# Editing a minibinder against a Paenibacillus acetyltransferase

Our target was an acetyltransferase (GNAT) family protein from Paenibacillus.

Target sequence: MYSFRDSNQKDFDDIAAFTKDRTESFYMFPKGRFPVESKQLYEVSLTRLMPTVIEFDQQVVGYSNFYDLVEGEYCWLGNVIIHRDFRGKGAGKYLMEVMITKAREELKVKQLQLVCHNTNTKALFMYYKLGFEPFDIKLAKDYNNEDVAGIKMRTSLSKD

Starting minibinder: SKEEREVAEAKARMKEAAEQGRPIRALHIAFDYAEEKGEKGALELVNYAVKLYKEYKERAAKQ

This is the structural model for those sequences.
């Protein structure tokens, strides 16, 4: 059974170990570097809103936060990171449902926005099934200085 | 194959949307395809939508 709680500093040792793959690290932490380090993730979390972990059987298996809140309008979902052994097992959907509820009820925004890279197709389609729709494309470079596209997606949080 | 034909039909619809000034609509078509037909072929369509977006932006910059 999944549960959620606020993150603490020691959680970032666990979160940093969720992936050892350069490509996955880029998807999770585009502004960071490979390999992902606990200290860097923790320091970023101090600049973010509501850094949140999810657990399965007392094991931390997912993490996310918010950034760039525009009160009454929108915020961005950041650093969506799932333990590699829990992918395809509902952890991502659970985390997204937790964060959507927090955005709606605690941050009281009308829209939740995110960026997902074109090569991360499983996440793209998960977000689409959750009601996120694309609204813009930002051209960028990955950790290998190769072209990628950041697809901006958003979902309405209003009941209208 | 049936899949190859369906991908080609989706690409044609995507190209038409971009030519009508709606390149983000092409991306919606790619996502709808993945939801209806499964993820096989969907990466190709997403990358095609990005290509159409780049071409649209280049044409707009020249006008």
């Amino acid at each position: 059974m999944y549960s959620f709680r606020d993150s603490n500093q020691k959680d970032f040792d666990d979160i940093a170990a969720f992936t050892k793959d350069r490509t996955e690290s880029f998807y999770m932490f585009p502004k960071g570097r490979f390999p992902v380090e606990s200290k860097q993730l923790y320091e970023v979390s101090l600049t973010r809103l509501m850094p949140t972990v999810i657990e399965f059987d007392q094991q931390v298996v997912g993490y996310s936060n918010f950034y760039d809140l525009v009160e009454g309008e929108y915020c961005w979902l950041g650093n969506v990171i799932i333990h590699r052994d829990f992918r395809g097992k509902g952890a991502g959907k659970y985390l997204m449902e937790v964060m959507i509820t927090k955005a709606r009820e605690e941050l009281k925004v009308k829209q939740l926005q995110l960026v997902c890279h074109n090569t991360n197709t499983k996440a793209l389609f998960m977000y689409y099934k959750l009601g996120f729709e694309p609204f813009d494309i930002k051209l960028a470079k990955d950790y290998n200085n190769e072209d990628v596209a950041g697809i901006k997606m958003r979902t309405s949080l209003s009941k209208d | 194959s049936k899949e190859e034909r369906e991908v080609a039909e989706a690409k044609a619809r995507m190209k038409e949307a971009a030519e009508q000034g709606r390149p983000i609509r092409a991306l919606h078509i790619a996502f709808d395809y993945a939801e209806e037909k499964g993820e096989k072929g969907a990466l190709e369509l997403v990358n095609y939508a990005v290509k159409l977006y780049k071409e649209y932006k280049e044409r707009a910059a020249k006008q």

Every structure and binding effect you will meet here was inferred by computation, and none was observed in an experiment.

## Round 1: A34F, A42L and V50F

We began with A34F, A42L and V50F, which together were strongly disfavored by the calculation. All three enlarged a small binder side chain. F34 and L42 still met the target's F125, and F50 spread from target A149 onto I137, L139 and V148. But the binder's F31, E39 and V46 all lost F125, so the added bulk may have displaced existing packing.

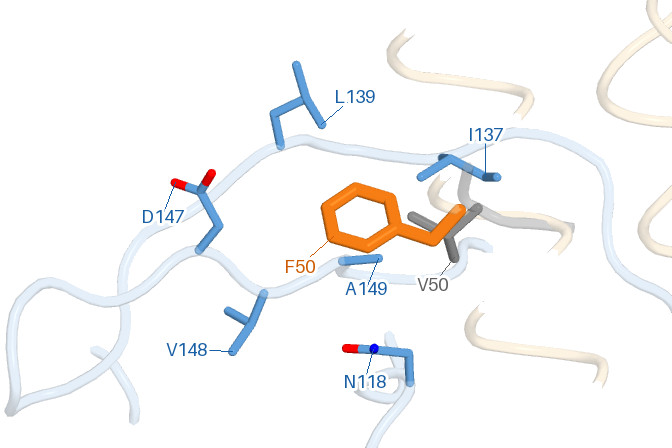
V50F near target I137, L139, V148 and A149, with the old side chain gray, the new one orange and target residues blue. Dashes in these pictures mark polar contacts in a single prediction; the text goes by what most predictions agree on, which may be fewer bonds.

## Round 2: H28F and V46I

With H28F and V46I, predicted binding was essentially unchanged. On the binder's second helix, phenylalanine lay against target E133 and P134, just as histidine had. On its third helix, I46 traded target F125 for N118 and L124. We stayed with the starting design.

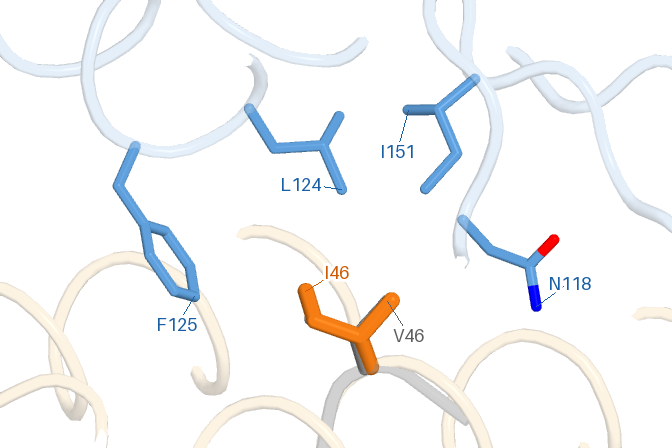
V46I beside target N118, L124 and F125.

## Round 3: L27V and V50N

Next came L27V and V50N, and predicted binding was far weaker. The binder's L27 had rested on target P134, I137 and I151, and its V50 on A149. Shortening one and making the other polar could have undermined that nonpolar packing, but the complex was too uncertain for us to read new contacts.

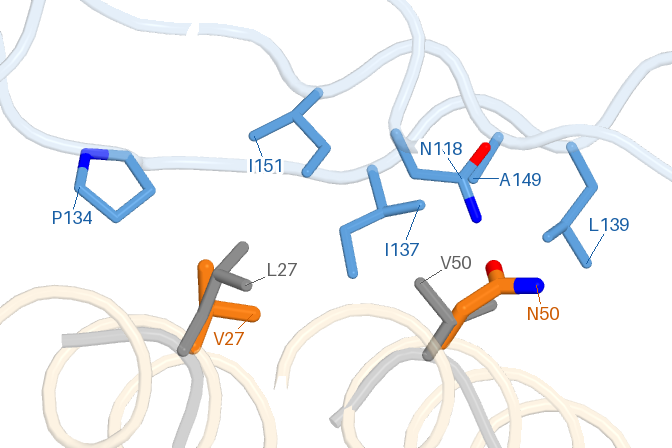
L27V and V50N, with target P134, I137, A149 and I151.

## Round 4: A42D, L43V and V50L

The combination of A42D, L43V and V50L was disfavored by the calculation. V43 still touched the target's T121, and L50 added target N118 and I137 to its contact with A149. D42, however, left target F125, whose ring is a poor partner for a carboxylate. The binder's E39 also lost that ring, and its N47 lost a hydrogen bond to N118.

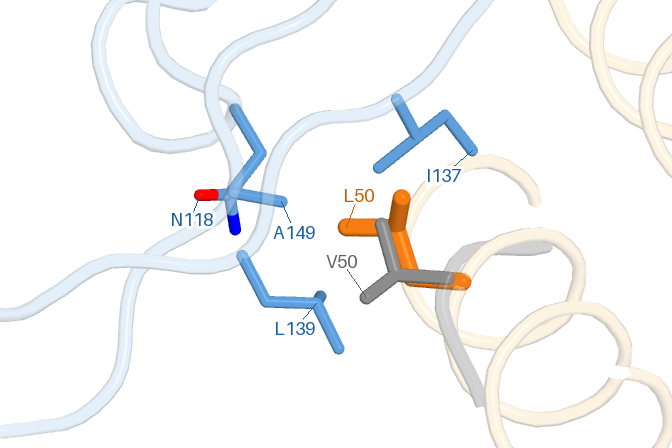
V50L among target N118, I137 and A149.

## Round 5: L27D, A34L and L43Y

Predicted binding became much weaker with L27D, A34L and L43Y. No reliable arrangement of the two proteins emerged. I would suspect aspartate 27, which put a charge where leucine had covered the target's nonpolar P134, I137 and I151, although the larger residues at binder positions 34 and 43 may have contributed.

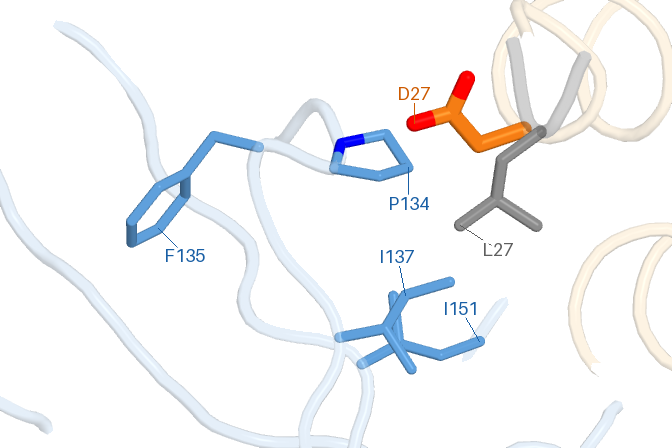
L27D with target P134, I137 and I151.

## Round 6: A34W, E39L and V46N

A34W, E39L and V46N left predicted binding about where it was. W34 and L39 kept the target's F125 and reached its L124 and K122, respectively. N46 left F125 and formed a hydrogen bond to the backbone of target N118. Meanwhile, the binder's F31 and A42 lost F125, so gains and losses may have cancelled. None of these edits was kept.

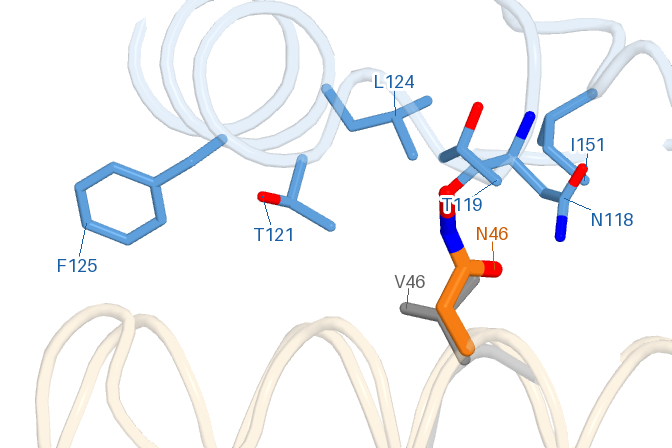
V46N near target N118, L124 and F125.

## Round 7: L27E and Y53E

Two glutamates, L27E and Y53E, gave weaker predicted binding. Of leucine's three target partners, E27 retained only P134. E53 still touched target I137, but lacked tyrosine's hydrogen bonds to D136 and the I137 backbone. The binder's I24 lost I137 too. Its K57 picked up that residue and a salt bridge to D136, which apparently was not enough compensation.

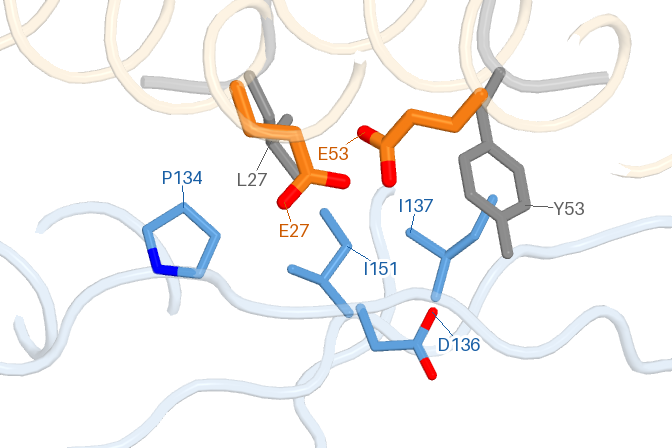
L27E and Y53E facing target P134, D136, I137 and I151.

## Round 8: L43F and V46A

The calculation disfavored L43F with V46A. Phenylalanine met the target's T121, as leucine had, so the larger ring found no new partner. Alanine 46 lost valine's contact with target F125 and made no other lasting one. Plausibly it was too short to bridge the gap.

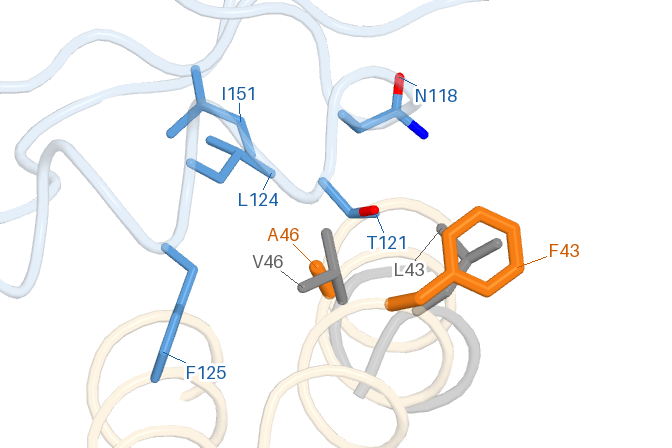
L43F and V46A near target T121 and F125.

## Round 9: H28F and E35L

We then had H28F with E35L, a pair favored by the calculation. F28 added target Y128 to histidine's partners, E133 and P134. L35 kept Y128 and also lay against target K129, while the binder's I24 gained P134. More nonpolar surface probably suited the tyrosine ring and the lysine's hydrocarbon stem.

Remember that H28F had made no net difference alongside V46I, so we could not credit either edit alone. Both were carried forward in the best design so far.

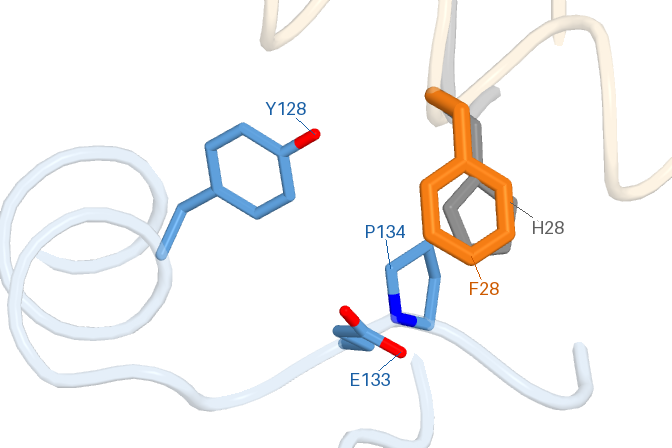
H28F beside target Y128, E133 and P134.

## Round 10: F28E and A42W

F28E and A42W made predicted binding far weaker than in the best design so far. E28 lost the target's Y128 and brought a negative charge close to its E133, a likely repulsion. W42 spread across target T121, L124 and F125. Although the binder's L35 gained F125, it lost K129, and binder F31 and V46 both lost F125, suggesting crowding around that ring.

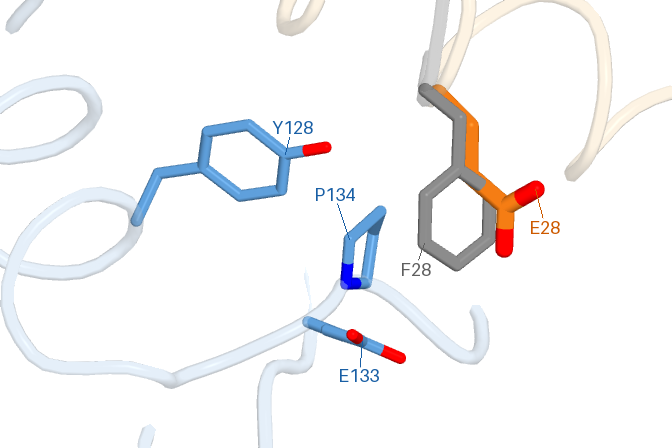
F28E with target Y128, E133 and P134.

## Round 11: L27P, L43R and V46A

The set L27P, L43R and V46A was heavily disfavored by the calculation. The model could not place the binder with any certainty, so explanations remained tentative. Proline inside the second helix could have disrupted its backbone while removing leucine's contacts with target P134, I137 and I151. Arginine also added a charge where leucine had met target T121, and alanine shortened the residue that had touched target N118 and F125.

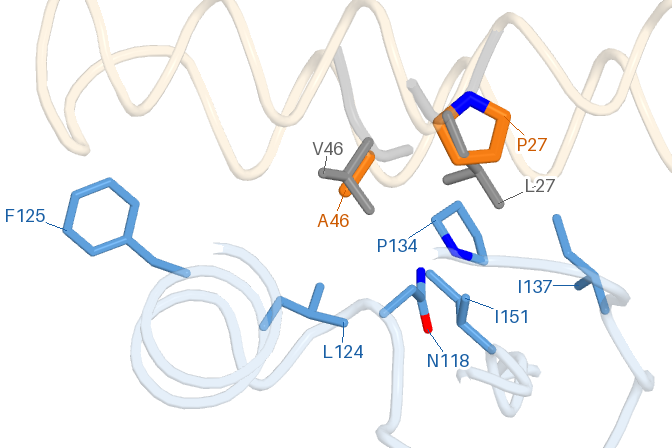
L27P and V46A, with target N118, F125, P134, I137 and I151.

## Round 12: E39Y and L43I

For E39Y and L43I, the calculation showed no clear preference. Tyrosine, in the binder's loop, touched the target's F125 as glutamate had, and isoleucine took over leucine's contact with target T121. The partners stayed the same, and we retained the round 9 design.

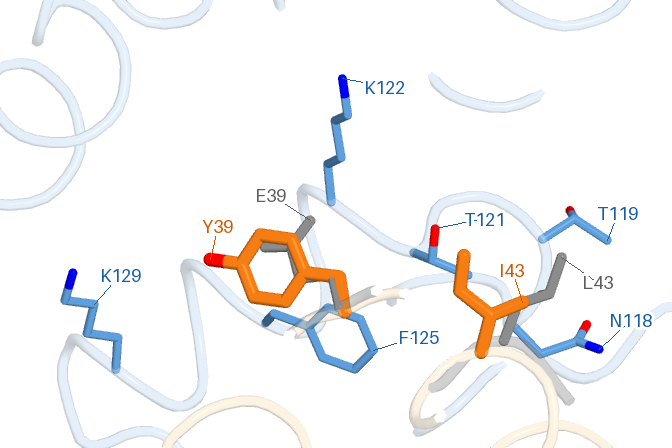
E39Y and L43I near target T121 and F125.

## Round 13: I24F, D32V and K54H

After I24F, D32V and K54H, predicted binding was much weaker. F24 covered the same target stretch as isoleucine, P134 through I137, but nearby the binder's L27 lost I137 and its F28 lost E133 and P134. Perhaps the ring held that helix away from the strand.

Two polar links also disappeared. V32 could not make aspartate's hydrogen bond to target Y128, and H54 lacked lysine's salt bridge to target D147, only grazing I137 and L139. A few new contacts along the third helix apparently did not make up for this.

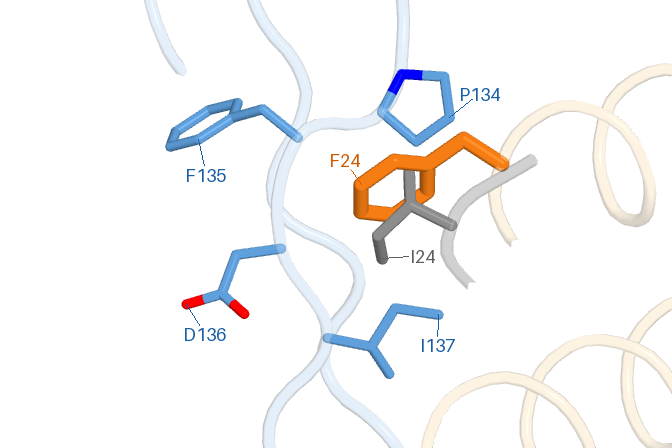
I24F against target P134, F135, D136 and I137.

## Round 14: G41H, L43P and A60I

G41H, L43P and A60I produced stronger predicted binding. Binder positions 41 and 60 had no lasting target contact before or after. P43 touched the target's T121, like leucine, and the binder's V46 shifted from target F125 to L124.

Those contacts did not explain the gain. Position 43 lay in the first turn of the third helix, where proline often fits well, so an effect on the binder's own shape was possible. All three edits entered the best design so far.

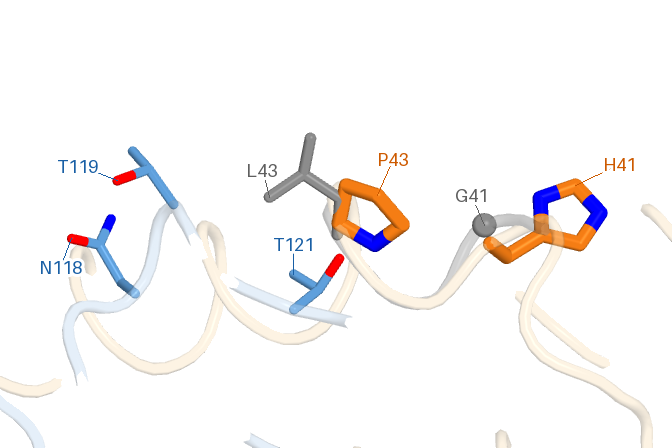
L43P and G41H, with target N118, T119 and T121.

## Round 15: V46Q and Y53N

Against that new reference, V46Q and Y53N were disfavored by the calculation. Valine had touched target N118, T121 and L124, whereas glutamine kept only T121. N53 still met target I137, but lost tyrosine's hydrogen bond to its backbone and the contact with L139.

The binder's I24 and L27 also lost I137, while its K57 gained I137 and a salt bridge to target D136. This echoed round 7, suggesting that the tyrosine helped organize its neighbors.

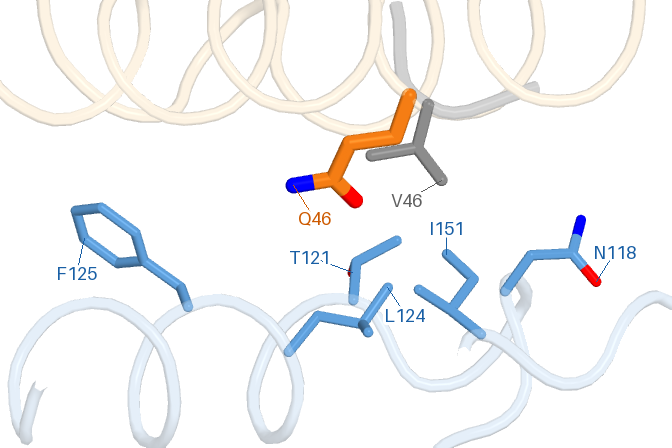
V46Q near target N118, T121 and L124.

## Round 16: D32S, P43F and Y53W

Predicted binding was weaker with D32S, P43F and Y53W. Serine preserved the hydrogen bond to the target's Y128. F43 touched target T119 in place of T121, and the binder's V46 lost target L124. Tryptophan still covered target I137 and L139 but lacked the backbone hydrogen bond, hinting that tyrosine's hydroxyl mattered as well as its ring.

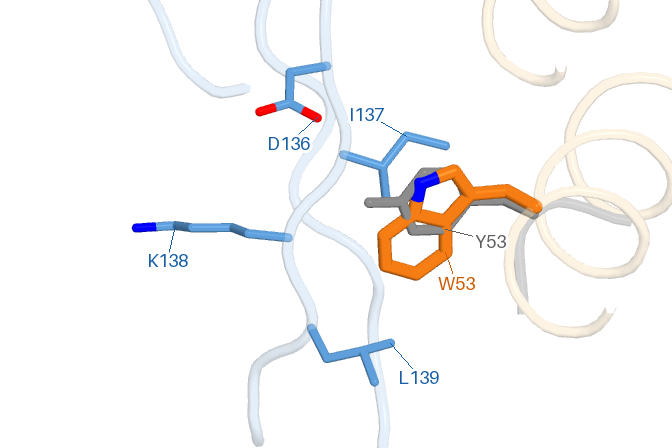
Y53W beside target D136, I137 and L139.

## Round 17: E39W and V50Q

The calculation strongly disfavored E39W with V50Q. E39 had touched the target's F125 and formed a salt bridge with its K129; tryptophan gave up both for target T121 and K122. Q50 kept target A149 and made a hydrogen bond to N118, but the binder's K54 lost target L139. A longer, polar side chain may have fitted poorly in valine's place.

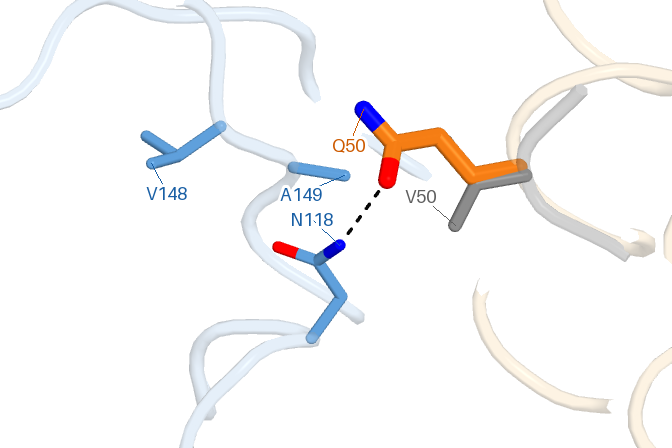
V50Q with target N118, V148 and A149.

## Round 18: I24M and L35N

I24M and L35N led to weaker predicted binding. Methionine kept isoleucine's contacts along target P134 through I137, though its flexibility may have carried a cost. N35 touched target Y128 instead of K129, offering less nonpolar surface than leucine. Elsewhere, the binder's V46 moved from target L124 to F125, and its K54 gained a salt bridge to D147, so the contacts gave a mixed picture.

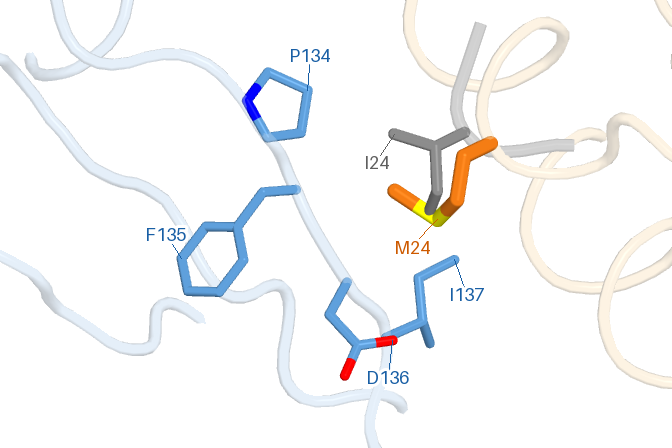
I24M along target P134, F135, D136 and I137.

## Round 19: Y33H and A34G

The pair Y33H and A34G was favored by the calculation. Neither tyrosine nor histidine at binder position 33 held a contact with the target. Alanine 34 had rested against target F125, which glycine only brushed. The contacts offered no clear explanation, although losing a methyl group might have eased the fit around that ring. We kept both edits.

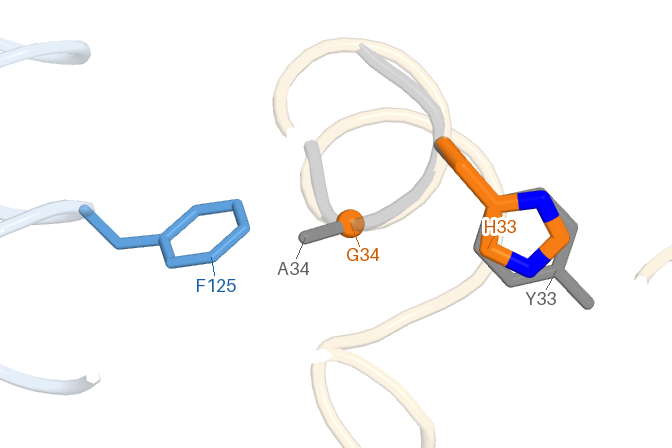
A34G and Y33H, with target F125.

## What this target wants from a binder

The best design overall came from round 19 and carried H28F, Y33H, A34G, E35L, G41H, L43P and A60I. Its modelled interface was confident, and its predicted binding was far stronger than at the start.

Final minibinder: SKEEREVAEAKARMKEAAEQGRPIRALFIAFDHGLEKGEKHAPELVNYAVKLYKEYKERIAKQ

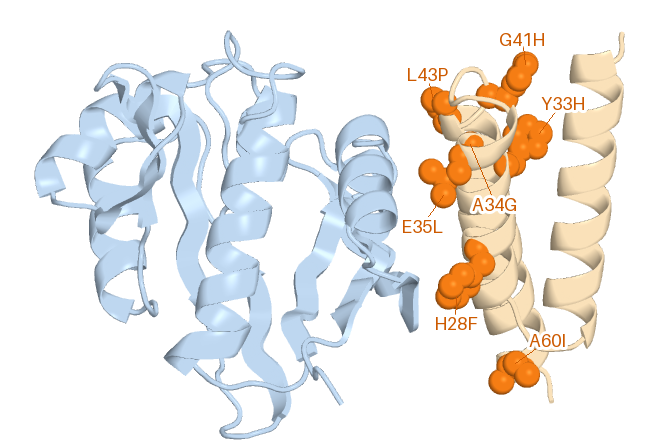
The whole final complex, with the target pale blue, the binder pale orange and side chains that differ from the start as orange spheres.

So what should you take away? Edits always came in groups, which left each position's preference an inference. On the second helix, the predictions favored a nonpolar face: I24 and L27 against the target strand around P134 and I137, F28 beside target Y128 and P134, and L35 against Y128 and K129. Binder F31, never edited, spanned target L124, F125, Y128, P134 and M153.

On the third helix, they favored compact residues: A42 at target F125, P43 at T121, V46 at N118 and L124, and V50 at N118 and A149. Position 46 also tolerated isoleucine or asparagine. Tyrosine suited position 53, with a ring for target I137 and a hydroxyl for its backbone.

The favored design also held polar links from binder D32 to target Y128, E39 to K129, N47 to N118 and K54 to D147.

Finally, the predictions argued against shortening or charging binder L27, placing an acid next to target E133, and replacing binder A42, V50 or Y53 with any of the residues tried. Bulk near target F125 brought no net gain, even when it added contacts, and the favored design had only glycine at position 34.